# Sequence edits in a minibinder against inosose dehydratase

The target is inosose dehydratase.

Target sequence: MNDEEWDLLTGGLNRLGRIAKEKGMVLTFHHHMGTVVQTEEEIDRFMASVDPELVFLLFDSGHLSFAGIDPEKVLRKYVDRVRHVHLKDLRKRVVEQSRNEKWSFLKGVREGTFTVPGDGDVDFAPIFKILEEADYRGWVVVEAEQDPAKANPLEYALKARKYIAKHTGL

Starting binder sequence: DDDDGDIVIESIEIVDGKKKRRGIRLSITLRLGEDDGDSLIIELLFPADPENPEENIAFFVRAAREFAERFRERRRRRRQ

Co-folded model of the target and the binder:
């Protein structure tokens, strides 16, 4: 995207953020592979350009790791502007294979790229520490984009809850 | 195309300190161009309030779709 398109995007998001605020909602953007805001540079530009009182960050541990971005670095930079957290783990071996074979996102999901916190290769301990030190009170969702035929949703939800309780005391 | 923006609405439980409460997650994929990579995902979060949540959701969705349409129109004219 060029500078004019960036200005149009961020100006529009500020207007949508104002509407959300007036209606009692909180607007976040989800950095996501395959979208216009996915790299660390794009995230930094987006965050610098939107109004910090109107447009907030959705922190997604799995998608940052998938993009080759250190989740701790991004969270430390923006934790005060985060209003929603997706706790998503991934398997780095599957990510590497996905890149080498140029899989679609959906094929990567079917092959087990993502999993619940504690079952993959993301180190969540520093993430939990940053959230605690910032007294984060926003929303936290455990999300694992998995094929239910290969990953029992109840079994994996219980595994994730145990891991989070162990590391946070929740 | 009316179906180009993916919209997902879920009821979720949110922990706020020692309390659990129900919230609504509204996920919207804004289509900003012709290609699949020309998109932005936004997410709105709010408490499950019995008063007029559907009306506020519909208003916001309309505003978001209008923005995405204007963005695509502006981008198309610039590329011509």
């Amino acid at each position: 995207m060029n500078d004019e398109e960036w200005d149009l995007l961020t100006g529009g998001l500020n207007r949508l953020g104002r509407i959300a605020k007036e209606k009692g909602m909180v607007l976040t953007f989800h950095h996501h592979m395959g979208t216009v805001v996915q790299t660390e540079e794009e995230i930094d530009r987006f965050m610098a350009s939107v109004d910090p009182e109107l447009v907030f960050l959705l922190f997604d541990s799995g998608h940052l790791s998938f993009a080759g971005i250190d989740p701790e670095k991004v969270l430390r930079k923006y934790v005060d502007r985060v209003r929603h957290v997706h706790l998503k783990d991934l398997r780095k071996r599957v990510v590497e294979q996905s890149r080498n074979e140029k899989w679609s996102f959906l094929k990567g999901v079917r092959e087990g790229t993502f999993t619940v916190p504690g079952d993959g290769d993301v180190d969540f301990a520093p993430i939990f520490k940053i959230l605690e030190e910032a007294d984060y009170r926003g929303w936290v969702v455990v999300e694992a984009e998995q094929d239910p035929a290969k990953a029992n949703p109840l079994e994996y939800a219980l595994k994730a809850r145990k891991y989070i309780a162990k590391h946070t005391g929740l | 195309d009316d179906d180009d923006g993916d919209i997902v609405i879920e009821s979720i439980e949110i922990v706020d300190g020692k309390k659990k409460r129900r919230g609504i997650r509204l996920s919207i994929t804004l289509r900003l161009g012709e290609d699949d990579g020309d998109s932005l995902i936004i997410e709105l979060l709010f408490p499950a309030d019995p008063e007029n949540p559907e009306e506020n959701i519909a208003f916001f969705v309309r505003a978001a779709r209008e923005f995405a349409e204007r963005f695509r129109e502006r981008r198309r004219r610039r590329r011509q």

All structures here are predicted, and every binding outcome is computed from them rather than measured.

Step 1. In the starting binder, E13P+V15I+I42V+P50V changes E13 and V15 in the first strand and P50 in a loop, none in steady contact, along with third-strand I42, which lies against target L27 and F29. The combination appears to improve predicted binding and becomes the parent sequence, on which further edits are made. P13 and I15 form backbone hydrogen bonds with target V140 and G138, respectively, and I15 also meets target Y136 and V140. V42 keeps the old contacts, while V50 remains free. Better pairing of the first strand is a plausible cause, although no edit is isolated.

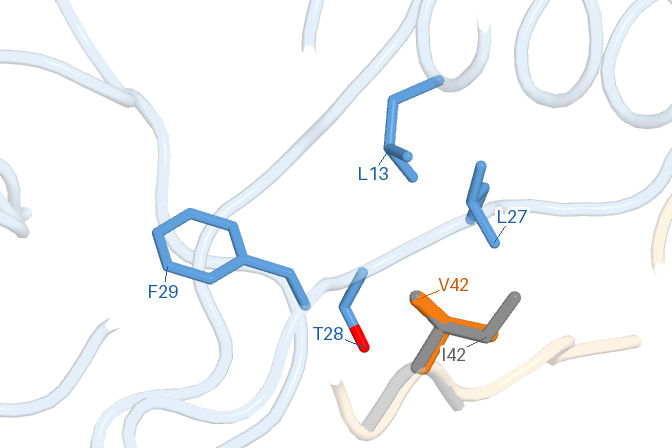
The I42V edit beside target L13, L27, T28 and F29, with the old side chain gray, the new one orange and target residues blue. Here and below, any dashes link polar atoms that lie close in one sampled model; the text counts only contacts that most of the models share.

Step 2. P13S+L45M+A63G+F67Y alters P13, bonded to target V140, and third-strand L45, which contacts target V26, H84 and W139. In the binder helix, A63 grazes target L16 and I19, and F67 covers target L8, L9, G12 and L13. The variant is predicted to associate far less readily than the parent sequence and is dropped. S13 loses the backbone bond, M45 keeps most contacts, and Y67 hydrogen-bonds to the backbone of target L8 and L9. Weaker strand pairing, a hydroxyl in a nonpolar patch and a helix-loosening glycine could each contribute.

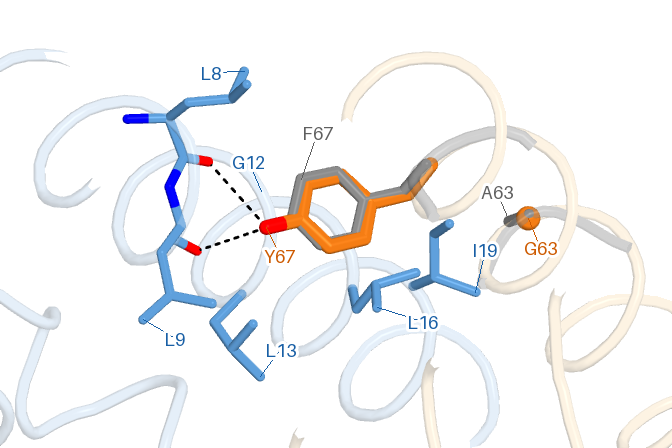
F67Y and A63G near target L8, L9, G12, L13, L16 and I19.

Step 3. What is modeled here is L32A, which shortens a binder loop residue resting on target V36. It appears to leave predicted binding essentially unaffected, and the parent sequence stays. A32 has no steady partner, and binder L40 rearranges its contacts. The leucine's contribution is probably small or readily replaced.

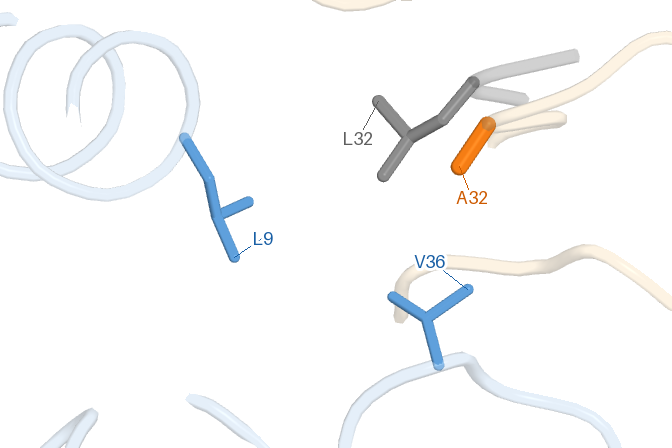
L32A with target L9 and V36.

Step 4. R25G removes a second-strand side chain that leans on target H84, hydrogen-bonds to H86 and forms a salt bridge with E143. The edit appears to have little effect on predicted binding and is not kept. G25 makes none of these contacts, while the binder's first strand gains some with target H84, W139 and V140. These may compensate, or the polar bonds may barely repay the cost of shedding water.

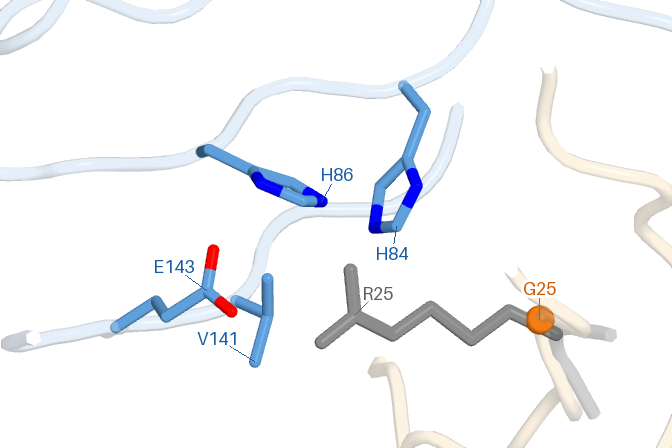
R25G with target H84, H86, V141 and E143.

Step 5. L32E+N56Q+A64R+R78K changes binder L32, on target V36, and three helix residues: N56 on target K23 and M25, A64 on target L16, and R78, salt-bridged to target E4. This variant is predicted to associate far less readily and is discarded. No reliable pose emerges, so new contacts cannot be assigned. Placing charges beside nonpolar residues, particularly a long arginine where alanine fitted, is a possible cause.

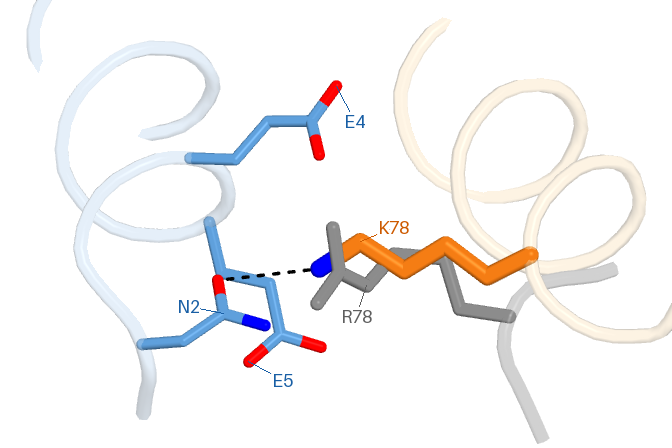
R78K near target N2, E4 and E5.

Step 6. The next model carries L32D+D36E+I41P+F60A. Binder L32 touches target V36, loop residue D36 skims target G34, and helical F60 contacts target L16, A20 and L27. Third-strand I41 pairs with the backbone of target H30 and lies against H30, H32 and T35. The set appears to impair predicted binding severely and is dropped, with no dependable pose to inspect. Proline lacks an amide hydrogen and may disrupt the strand pairing, while alanine cannot fill the space of a phenylalanine. Either could matter, as could the added charge.

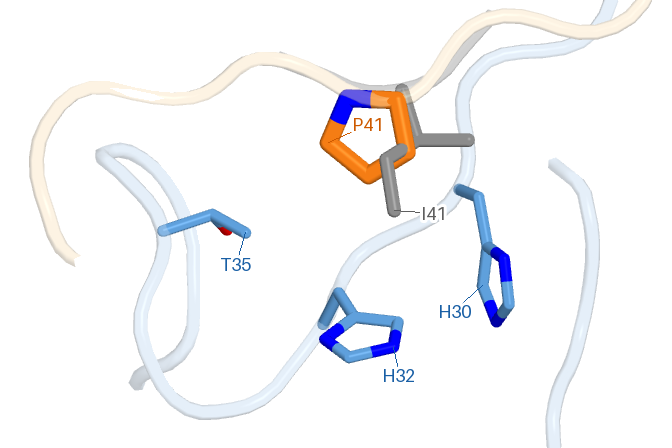
I41P with target H30, H32 and T35.

Step 7. I15L+I57M+F60N+R74K replaces binder I15, which contacts target Y136, G138 and V140, and I57, which only brushes target M25. It also replaces F60, on target L16, A20 and L27, and helical R74, which meets target E4 and L8. The edits appear to impair predicted binding, so the parent sequence stands. L15 loses the backbone bond, and L15, M57 and N60 make only glancing contact. K74 keeps target L8 but loses the salt bridge to E4. A small polar residue probably suits the nonpolar site at position 60 poorly, but the losses cannot be separated.

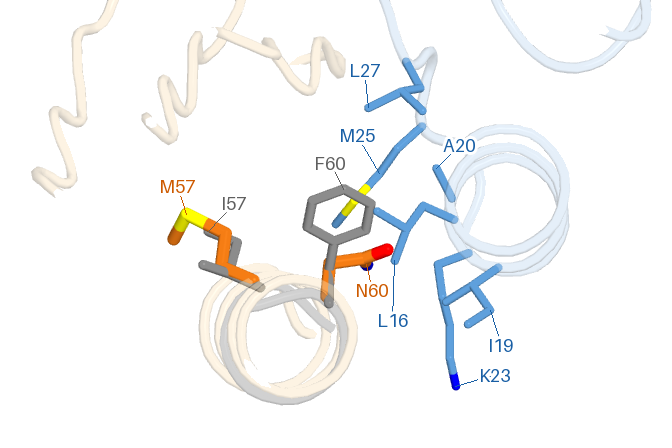
F60N and I57M near target L16, I19, A20, K23, M25 and L27.

Step 8. L45V shortens the binder residue that pairs with the backbone of target V26 and contacts V26, H84 and W139. The variant is predicted to associate about as readily as the parent sequence, which is retained. V45 loses target V26 but still meets H84 and W139, and gains a hydrogen bond to W139 through its backbone. A smaller, strand-favoring aliphatic residue seems sufficient here.

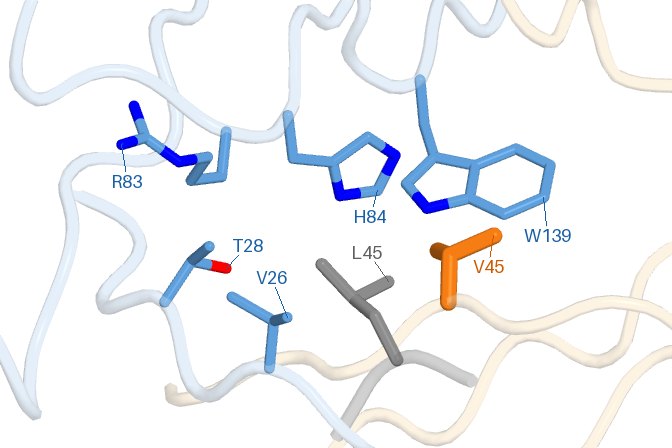
L45V with target V26, T28, R83, H84 and W139.

Step 9. Under examination is P13D+R25I+L45F+R74K. The old binder residues contact target V140 (P13); H84, H86 and E143 (R25); V26, H84 and W139 (L45); and E4 and L8 (R74). The combination appears to impair predicted binding and is not adopted. D13 disengages, I25 retains only target H84, F45 loses H84, and K74 again lacks the salt bridge. Since R25G is tolerated, losing the arginine's bonds is an unlikely explanation by itself. The changes at positions 13 and 74 echo steps 2 and 7, making both suspects.

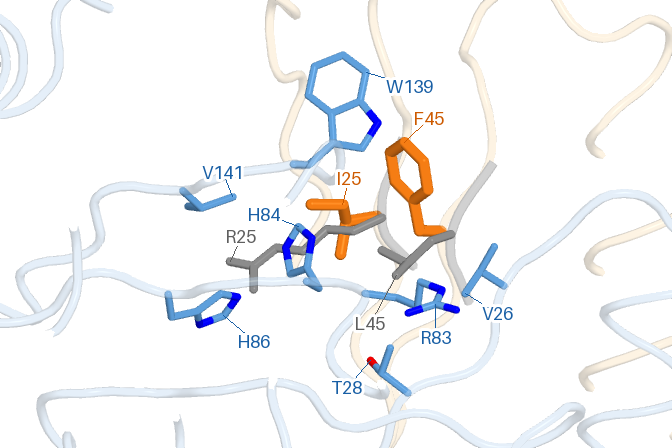
L45F and R25I near target V26, T28, R83, H84, H86, W139 and V141.

Step 10. L44K changes a third-strand binder residue that sits against target A20 and M25. This single edit appears to impair predicted binding greatly and is rejected. The complex has no credible pose. The likely reason is that lysine brings a charge into a nonpolar site, where it would give up water without gaining an acidic partner.

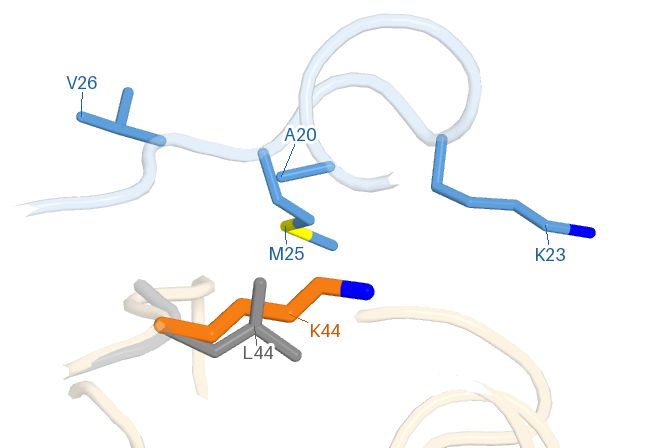
L44K with target A20, K23, M25 and V26.

Step 11. I24A trims a residue of the binder's second strand that only grazes target W139. The variant is expected to associate about as readily as the parent sequence and is not carried forward. A24 grazes the same tryptophan, suggesting that the larger side chain adds little to the interface.

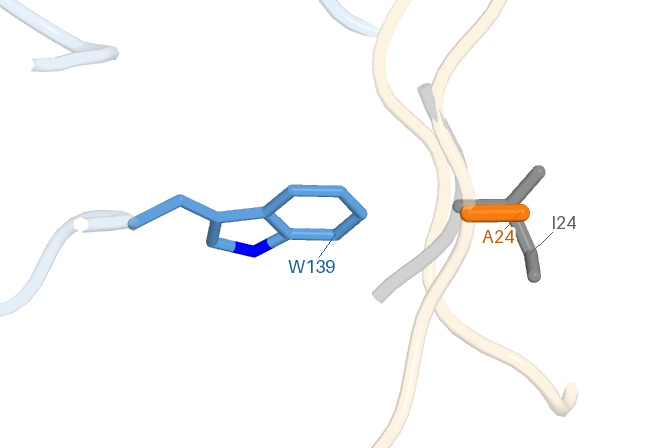
I24A beside target W139.

Step 12. The edit modeled is G37A, in a binder loop lightly touching target G34, T35 and V36. It appears to leave predicted binding unaffected, and the parent sequence remains. A37 makes the same faint contacts, so the loop seems to accommodate a methyl group without profiting from it.

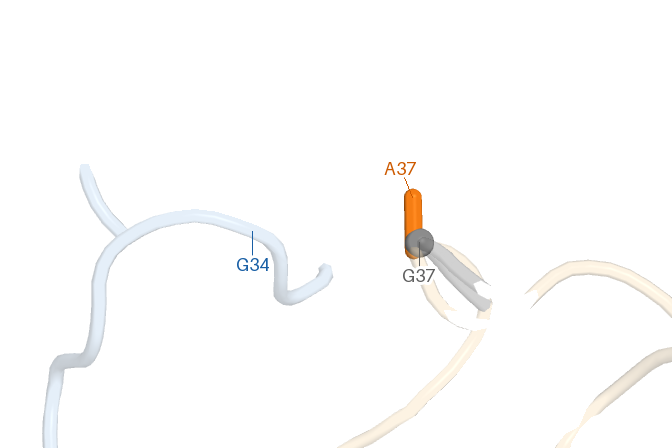
G37A beside target G34.

Step 13. I12A+I24L+N56L+R78A changes first-strand I12, on target H84 and W139, and I24, just reaching target W139. It also changes binder N56, on target K23 and M25, and R78, paired with target E4. The set appears to have little effect on predicted binding and is set aside. A12 withdraws to slight contact and A78 loses the salt bridge, while L24 and L56 keep their predecessors' partners. These positions seem permissive, although gains and losses could cancel.

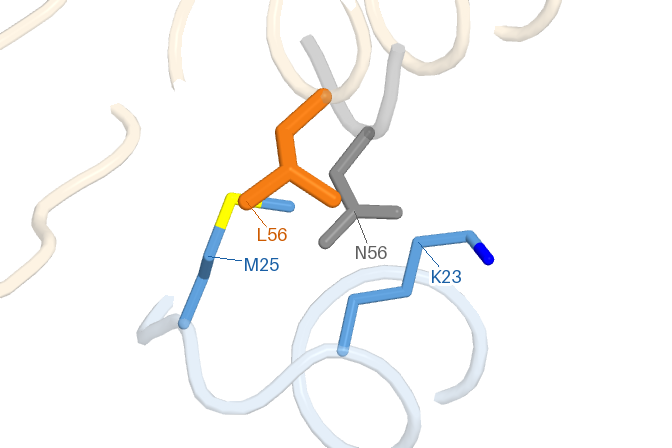
N56L with target K23 and M25.

Step 14. I14M+L40Y+L44V+F46I alters nonpolar residues in the binder strands. I14 contacts target G138 and W139; L40, target L13, V36, V37 and F46; L44, target A20 and M25; and binder F46, target M25. The variant is predicted to associate less readily and is dropped. M14 and I46 keep their partners, Y40 adds target L9 and F29, and V44 loses target A20. Meanwhile, binder V42 loses target F29 and binder F67 loses target L13. The tyrosine may crowd its neighbors while the valine underfills its site.

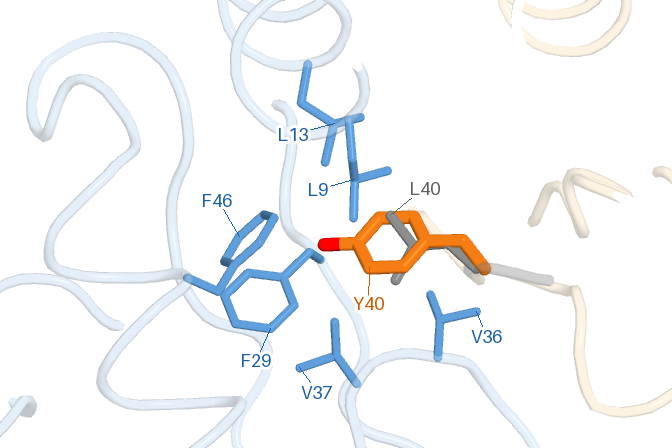
L40Y among target L9, L13, F29, V36, V37 and F46.

Step 15. This model carries G17A, at a binder loop position in marginal contact with target R137. It appears to leave predicted binding about the same and is not kept. A17 meets target Y136 and forms a backbone hydrogen bond with G138. The contacts do not explain why these additions bring no gain.

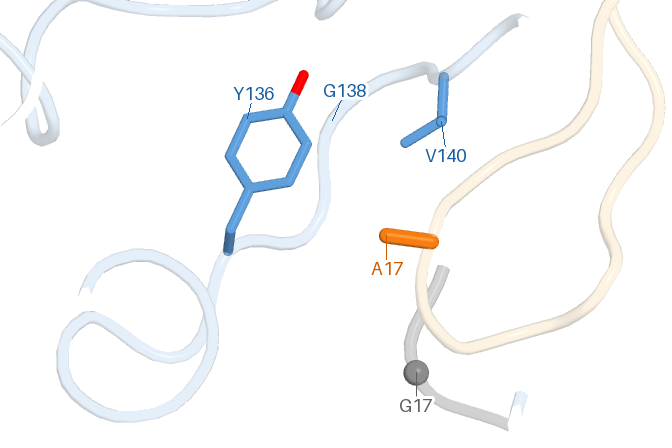
G17A near target Y136, G138 and V140, with the old binder laid onto the new pose.

Step 16. R75S shortens a binder helix residue that lies against target E5 and forms a salt bridge with it. The edit appears to improve predicted binding and is carried forward. S75 hydrogen-bonds to the same glutamate. A short side chain may cost less to immobilize than arginine, although the contacts alone do not establish the reason.

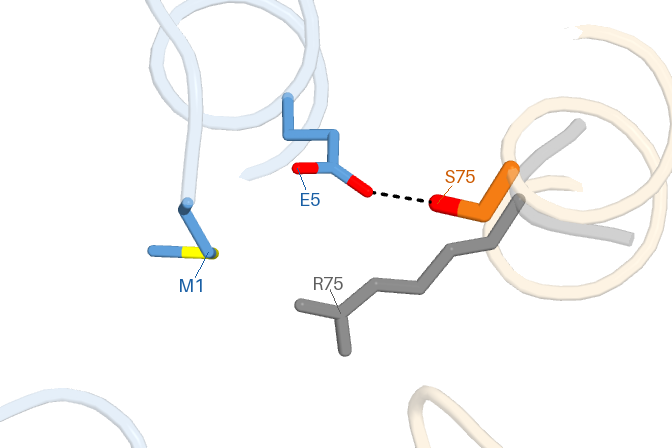
R75S with target M1 and E5.

The best design overall combines steps 1 and 16, E13P+V15I+I42V+P50V+R75S, and its interface is predicted with confidence.

Final binder sequence: DDDDGDIVIESIPIIDGKKKRRGIRLSITLRLGEDDGDSLIVELLFPADVENPEENIAFFVRAAREFAERFRERSRRRRQ

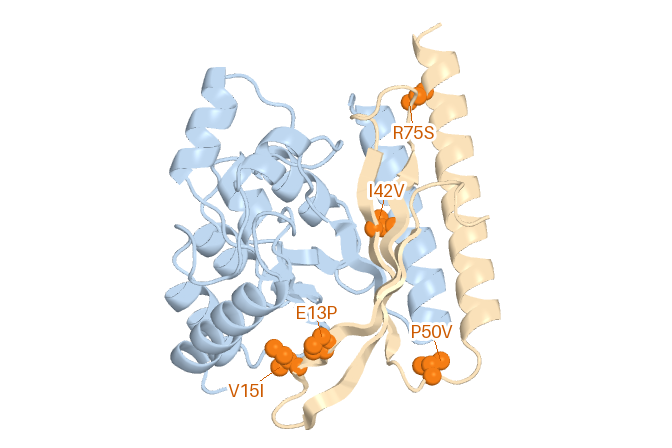
The whole final complex, with the target pale blue, the binder pale orange and side chains that differ from the start as orange spheres.

For this target, the predictions favor backbone pairing supported by nonpolar packing. The binder's third strand pairs through S39, I41, E43 and L45 with target V36, H30, T28 and V26, respectively, and its first strand pairs through P13 and I15 with target V140 and G138. Aliphatic residues suit binder positions 40, 42, 44 and 45. The clearest requirement is at 44, where leucine fits and lysine is strongly disfavored. On the binder helix, F60, A64 and F67 cover the nonpolar target surface around L8, L9, L13 and L16, while R74 and a short polar residue at 75 meet target E4 and E5.

The models tolerate smaller residues at binder positions 24, 25 and 32, and alanine at 17 and 37. They disfavor combinations that replace P13 or R74, put proline at 41, enlarge L40, shrink F60, or add polarity at 64 or 67, although none of those edits is tested alone. Added contacts and salt bridges do not by themselves ensure better predicted binding.